Researcher: The target is an ATP-binding protein from Acidimicrobiales, possibly a single domain of it, and the design is an 80-residue minibinder.

Target: MRLERRAEVGRRARDAVSEHCAGRAADEVIERARFVASELVTNAFEHCTTGIVTMDVSLAGESVVVTVTSPGPNHPRGIPPVNAWRIPPATNPSGRGLGMIRLVADEVIVDAGQSPDGVHRWQAVTVFMSPDHD

Starting design: DKYEEAERLKEEALRLLREKGLDEEAEELEKIIAQLFENPQAHKQLNILIYSLKKFIKGQEDIVRVLEAFRDVISEIQNQ

How does it sit?

Modeller: Every structure and outcome here is a computed prediction, with nothing measured experimentally. The binder lays its third helix across the target's strands. Its Pro40 and His43 rest on target Trp122, Lys44 on Asp56 and Thr67, and Ile48 on Val65 and Phe128. Binder Asn47 hydrogen-bonds to Asp111, and Tyr51 to Ser63 and Asp106, while Lys54 and Lys55 form salt bridges with Glu107 and Asp106. From the fourth helix, Asn79 hydrogen-bonds to target Arg121 and the backbone of Ala112.

Researcher: What does F56E/Q78L do to the binder?

Modeller: Predicted binding is improved, making this the current lead. In a binder loop, Phe56 lies against target Ala60 and Gly61, whereas glutamate only grazes Gly61. Leu78, like the glutamine before it, brushes target Ala112, Gly113, Gln114 and Trp122. Binder Glu38 gains contact with Pro116. Neither replacement can be credited alone.

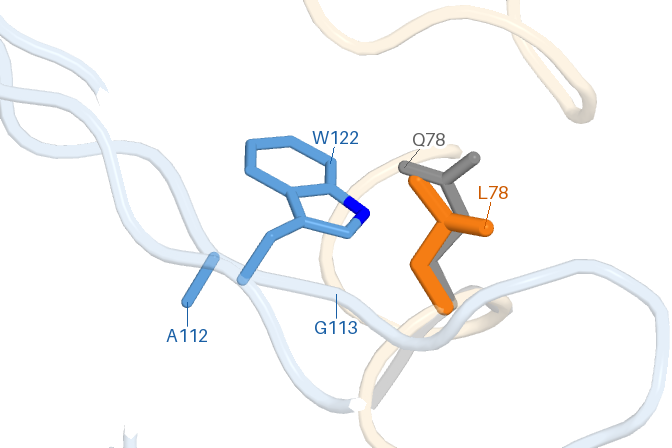
Q78L near target Ala112, Gly113 and Trp122, with the old side chain gray, the new one orange and target residues blue. In every panel, a dashed line is a polar contact in that particular model; the description keeps to bonds found in a majority of the models.

Researcher: And N47H/Y51F on that lead?

Modeller: It is predicted to bind far more weakly. His47 keeps the hydrogen bond to target Asp111, but Phe51 lacks the hydroxyl that bonds to Ser63 and Asp106. Binder Asn79 also loses its hydrogen bonds, though Lys44 gains one to Ser58. The missing hydroxyl is a plausible cause, but the larger histidine may contribute.

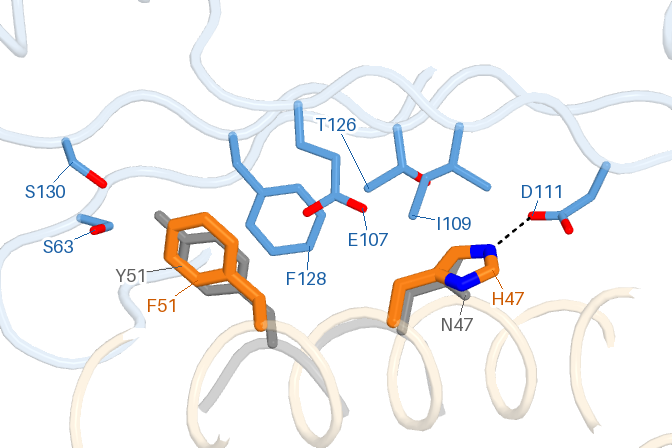
N47H/Y51F with target Ser63, Glu107, Ile109, Asp111, Thr126 and Phe128.

Researcher: What about N79A?

Modeller: Predicted binding is reduced. Alanine has no amide to hydrogen-bond with target Arg121 and the Ala112 backbone, and binder Ile48 also slips off Val65. The asparagine probably anchors the end of the fourth helix.

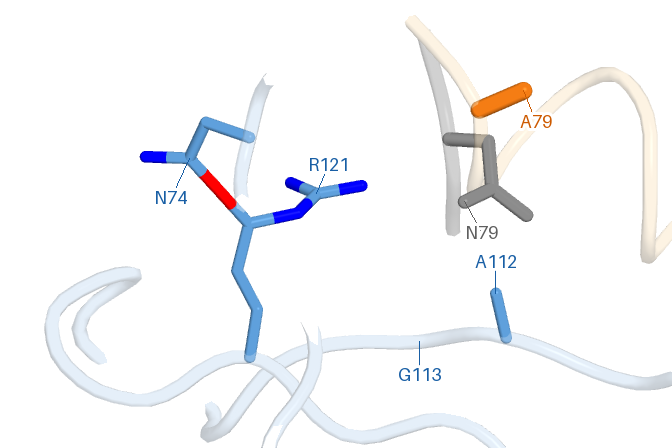
N79A beside target Ala112, Gly113 and Arg121.

Researcher: How does F37V/I48K fare?

Modeller: Predicted binding is much weaker, and the model cannot place the binder reliably. In the lead, Phe37 only skims target Pro116, while Ile48 sits on Val65 and Phe128. A charge on that hydrophobic patch is likely costly, though losing the phenylalanine could matter too.

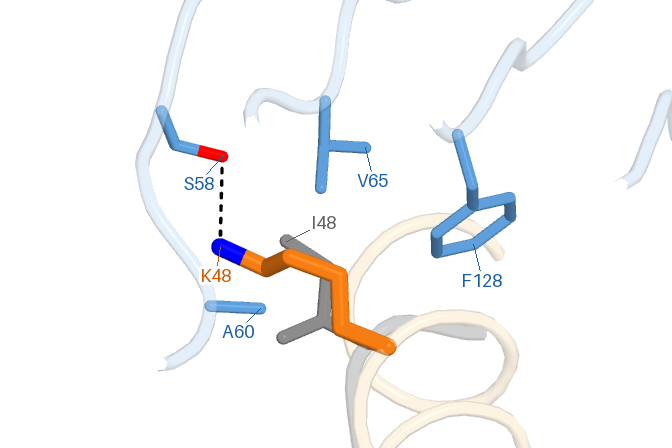
I48K with target Ser58, Ala60, Val65 and Phe128.

Researcher: What happens with K44I?

Modeller: The design is predicted to bind more tightly and becomes the current lead. Lys44 forms a salt bridge with target Asp56 and lies against Thr67. Isoleucine gives up the bridge and keeps the Thr67 contact. An exposed salt bridge can be worth little, and a compact nonpolar side chain may cover the strand better.

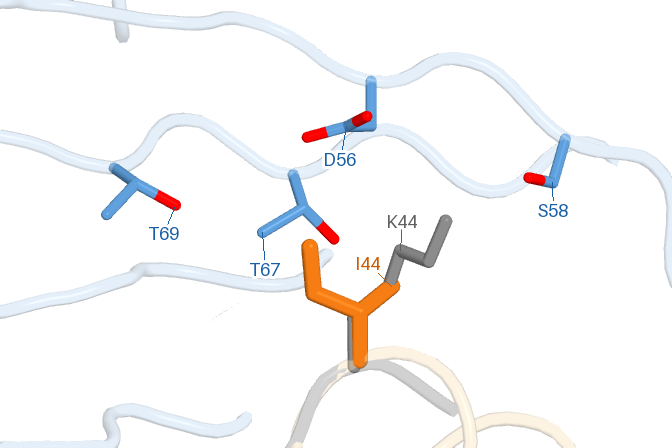
K44I over target Asp56, Ser58, Thr67 and Thr69.

Researcher: The next step is N47D.

Modeller: Predicted binding is essentially unchanged, so the lead keeps asparagine. Aspartate stays on target Ile109, but loses the Phe128 contact and trades the Asp111 hydrogen bond for a close approach of like charges. The contacts do not explain why that costs so little.

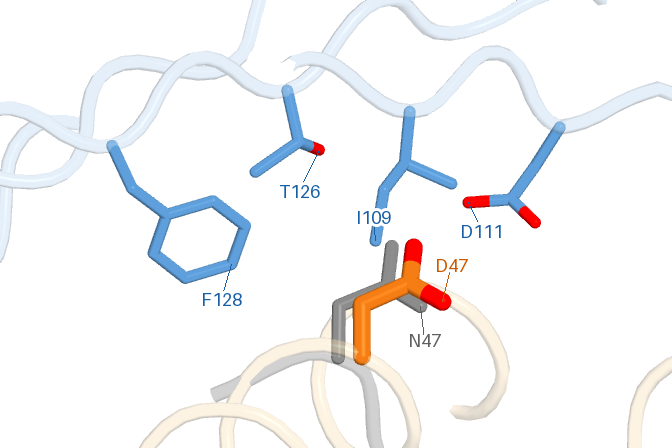
N47D with target Ile109, Asp111, Thr126 and Phe128.

Researcher: And I44L/I48Y?

Modeller: Predicted binding is sharply reduced, with no dependable placement. These replacements remove the isoleucines that meet target Thr67, Val65 and Phe128. Tyrosine may be too bulky there, but the leucine's share is unknown.

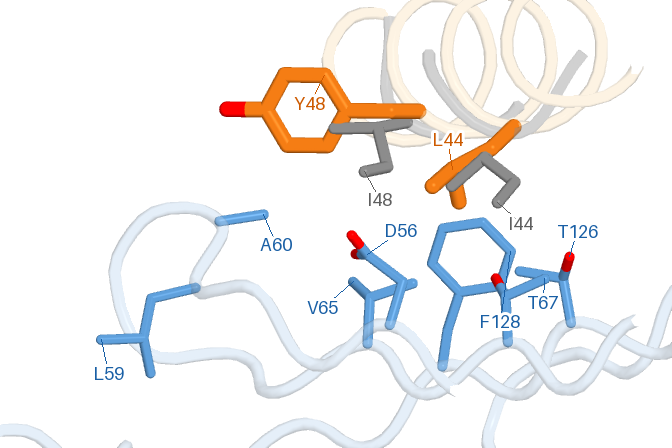
I44L/I48Y with target Asp56, Ala60, Val65, Thr67 and Phe128.

Researcher: What comes of I48L/R71D?

Modeller: This is predicted to bind much more weakly, and its position is uncertain. Leucine is hydrophobic but branches differently from isoleucine, so it may fit target Val65 and Phe128 poorly. R71D also reverses a charge at the edge of target Ile109, on a face with acidic residues. Either could be responsible.

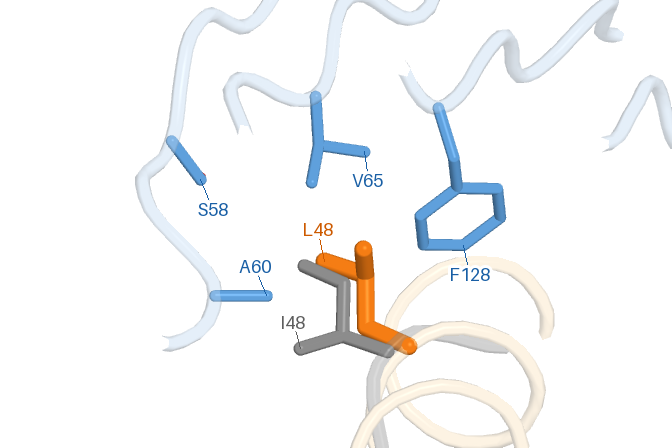
I48L, laid onto the earlier design's pose, with target Ser58, Ala60, Val65 and Phe128.

Researcher: How about E38H/N47W?

Modeller: Predicted binding is far weaker, and no trustworthy complex emerges. Binder Glu38 has only a glancing contact with target Pro116, whereas Asn47 nestles among Ile109, Asp111 and Phe128. Tryptophan probably crowds that spot, although this step does not isolate it.

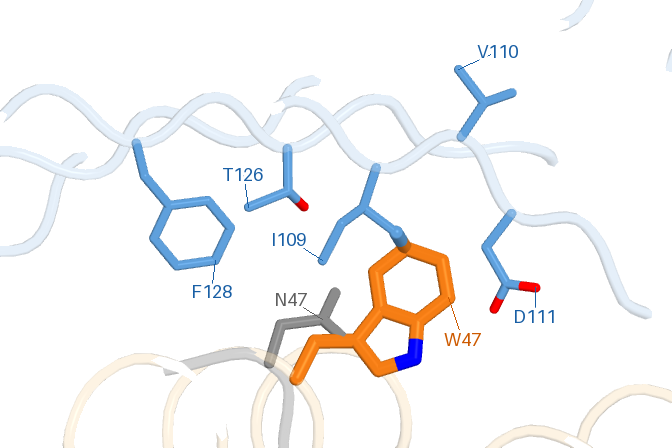
N47W among target Ile109, Asp111, Thr126 and Phe128.

Researcher: What does L78T do?

Modeller: It is predicted to bind more weakly. Threonine trades leucine's light contacts around target Ala112 and Trp122 for a hydrogen bond to the Ala112 backbone, and binder Asn47 loses touch with Phe128. A new hydrogen bond need not pay for itself, and leucine's nonpolar bulk or greater helix preference may count for more.

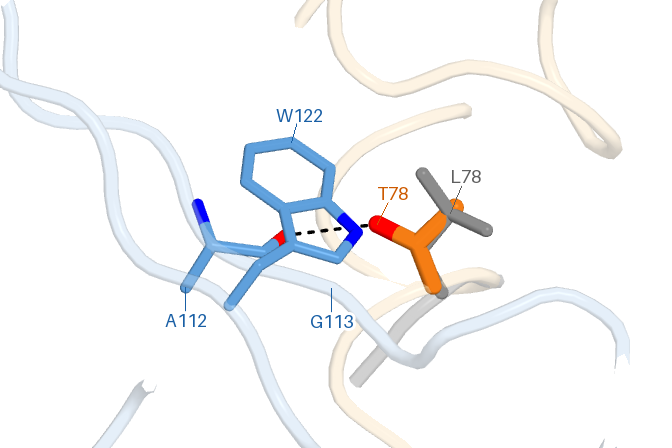
L78T beside target Ala112, Gly113 and Trp122.

Researcher: And E56D?

Modeller: Predicted binding stays about level, and Glu56 remains. The glutamate just reaches target Ala60 and Gly61, while the shorter aspartate makes no lasting contact, so those touches seem dispensable.

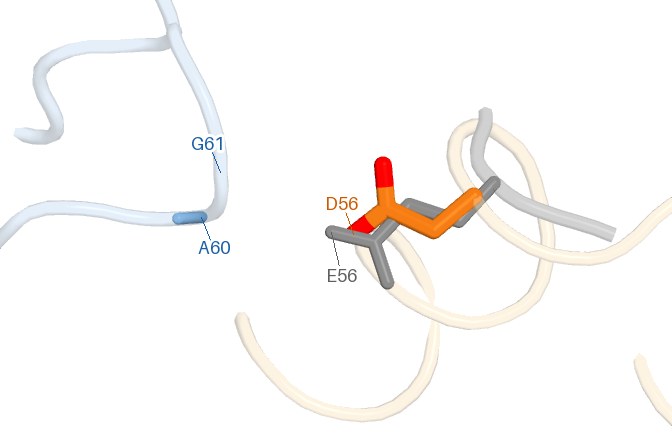
E56D near target Ala60 and Gly61.

Researcher: What follows from Y3R/D72E?

Modeller: Predicted binding is stronger, and both replacements join the current lead. These positions, in the binder's first and fourth helices, make no persistent target contact before or after. Binder Asn47 does gain a hydrogen bond to Thr126. An indirect effect through the fold is possible, but the contacts leave the cause open.

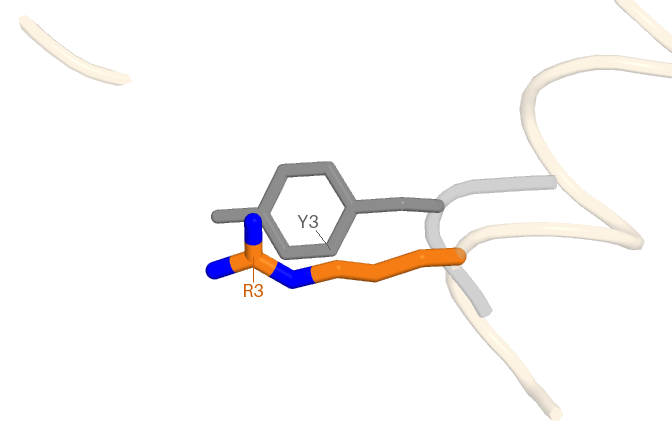
Y3R, with no target residue close enough to draw.

Researcher: What about N39E/I57F?

Modeller: Predicted binding is about the same, so the lead stands. Both positions lie in binder loops, and neither the old nor the new side chains consistently reach the target.

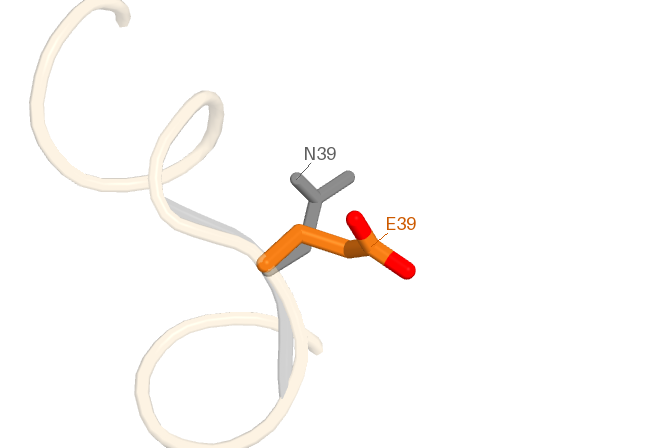
N39E, with no target residue within drawing range.

Researcher: How does E38S/N47P turn out?

Modeller: Predicted binding is greatly reduced, leaving the binder without a reliable orientation. Proline cannot supply Asn47's hydrogen bonds to target Asp111 and Thr126, and it tends to distort helices. That makes it a likelier cause than the serine at the fringe by target Pro116.

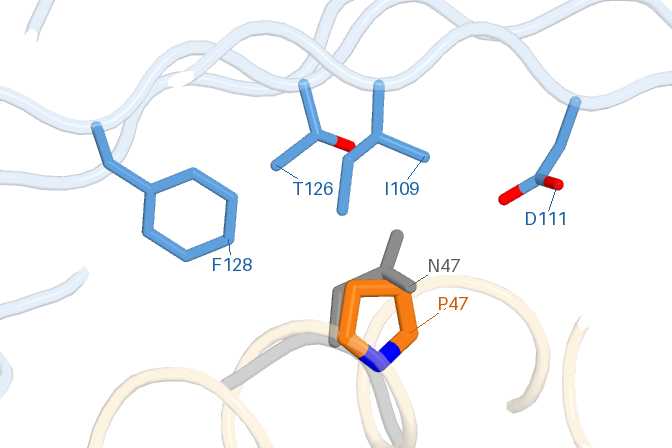
N47P with target Ile109, Asp111, Thr126 and Phe128.

Researcher: And N39E/N79A?

Modeller: The design is predicted to bind more weakly. Binder position 39 stays clear of the target, while Ala79 gives up the bonds to Ala112 and Arg121. Since N79A alone also reduces predicted binding, it probably accounts for this.

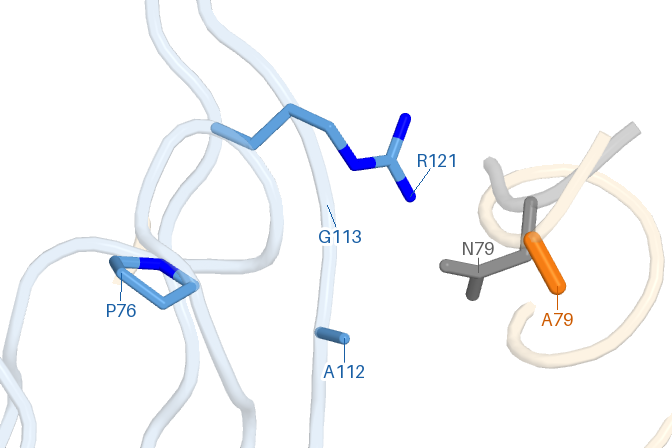
N79A near target Ala112, Gly113 and Arg121.

Researcher: What does L46F do?

Modeller: Predicted binding is effectively unchanged, and the lead keeps leucine. Although position 46 is on the binder's third helix, neither side chain engages the target. Binder Asn47 loses its bond to Thr126, which suggests that bond matters little.

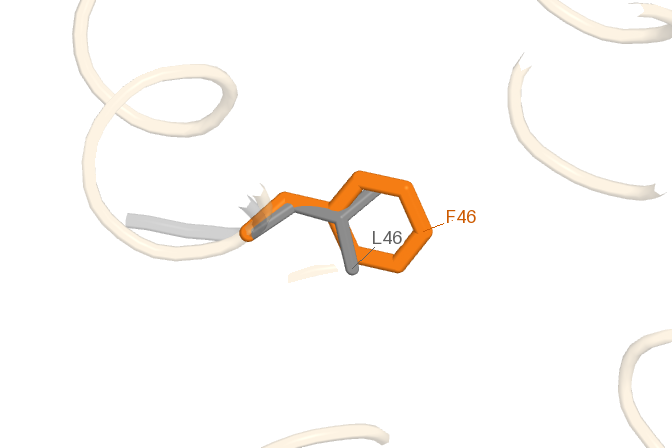
L46F, with no target residue near enough to show.

Researcher: Which design is best overall?

Modeller: The one carrying Y3R/K44I/F56E/D72E/Q78L. It is predicted to bind far more tightly than the start, and its interface is modelled with confidence.

Best design: DKREEAERLKEEALRLLREKGLDEEAEELEKIIAQLFENPQAHIQLNILIYSLKKEIKGQEDIVRVLEAFREVISEILNQ

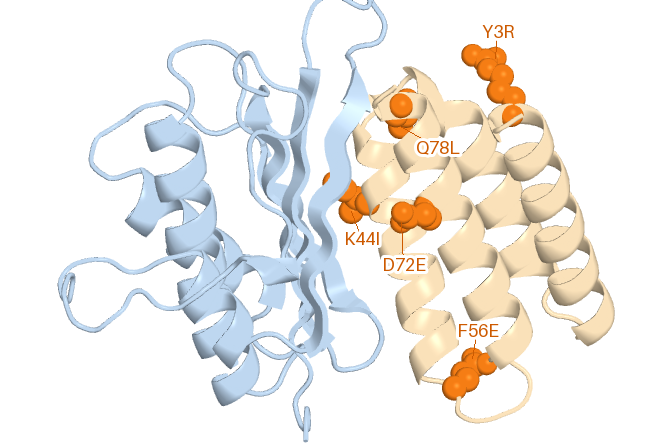
The whole final complex, with the target pale blue, the binder pale orange and side chains that differ from the start as orange spheres.

Researcher: So what does this target want from a binder?

Modeller: The predictions favor a helix across its strands, with isoleucine rather than lysine at binder position 44, over target Thr67, and isoleucine at 48, over Val65. They favor a small polar side chain at 47, by Asp111, and tyrosine at 51, bonding to Ser63 and Asp106. On the fourth helix, they prefer leucine to threonine at 78, and asparagine at 79 to hold Ala112 and Arg121. Binder Pro40 and His43 on Trp122, and Lys54 and Lys55 facing Glu107 and Asp106, persist but are untested.

They argue against alanine at 79, rings at 47, removing the hydroxyl at 51 and replacing Ile48. Only the first rests on a lone replacement, so the others are less certain.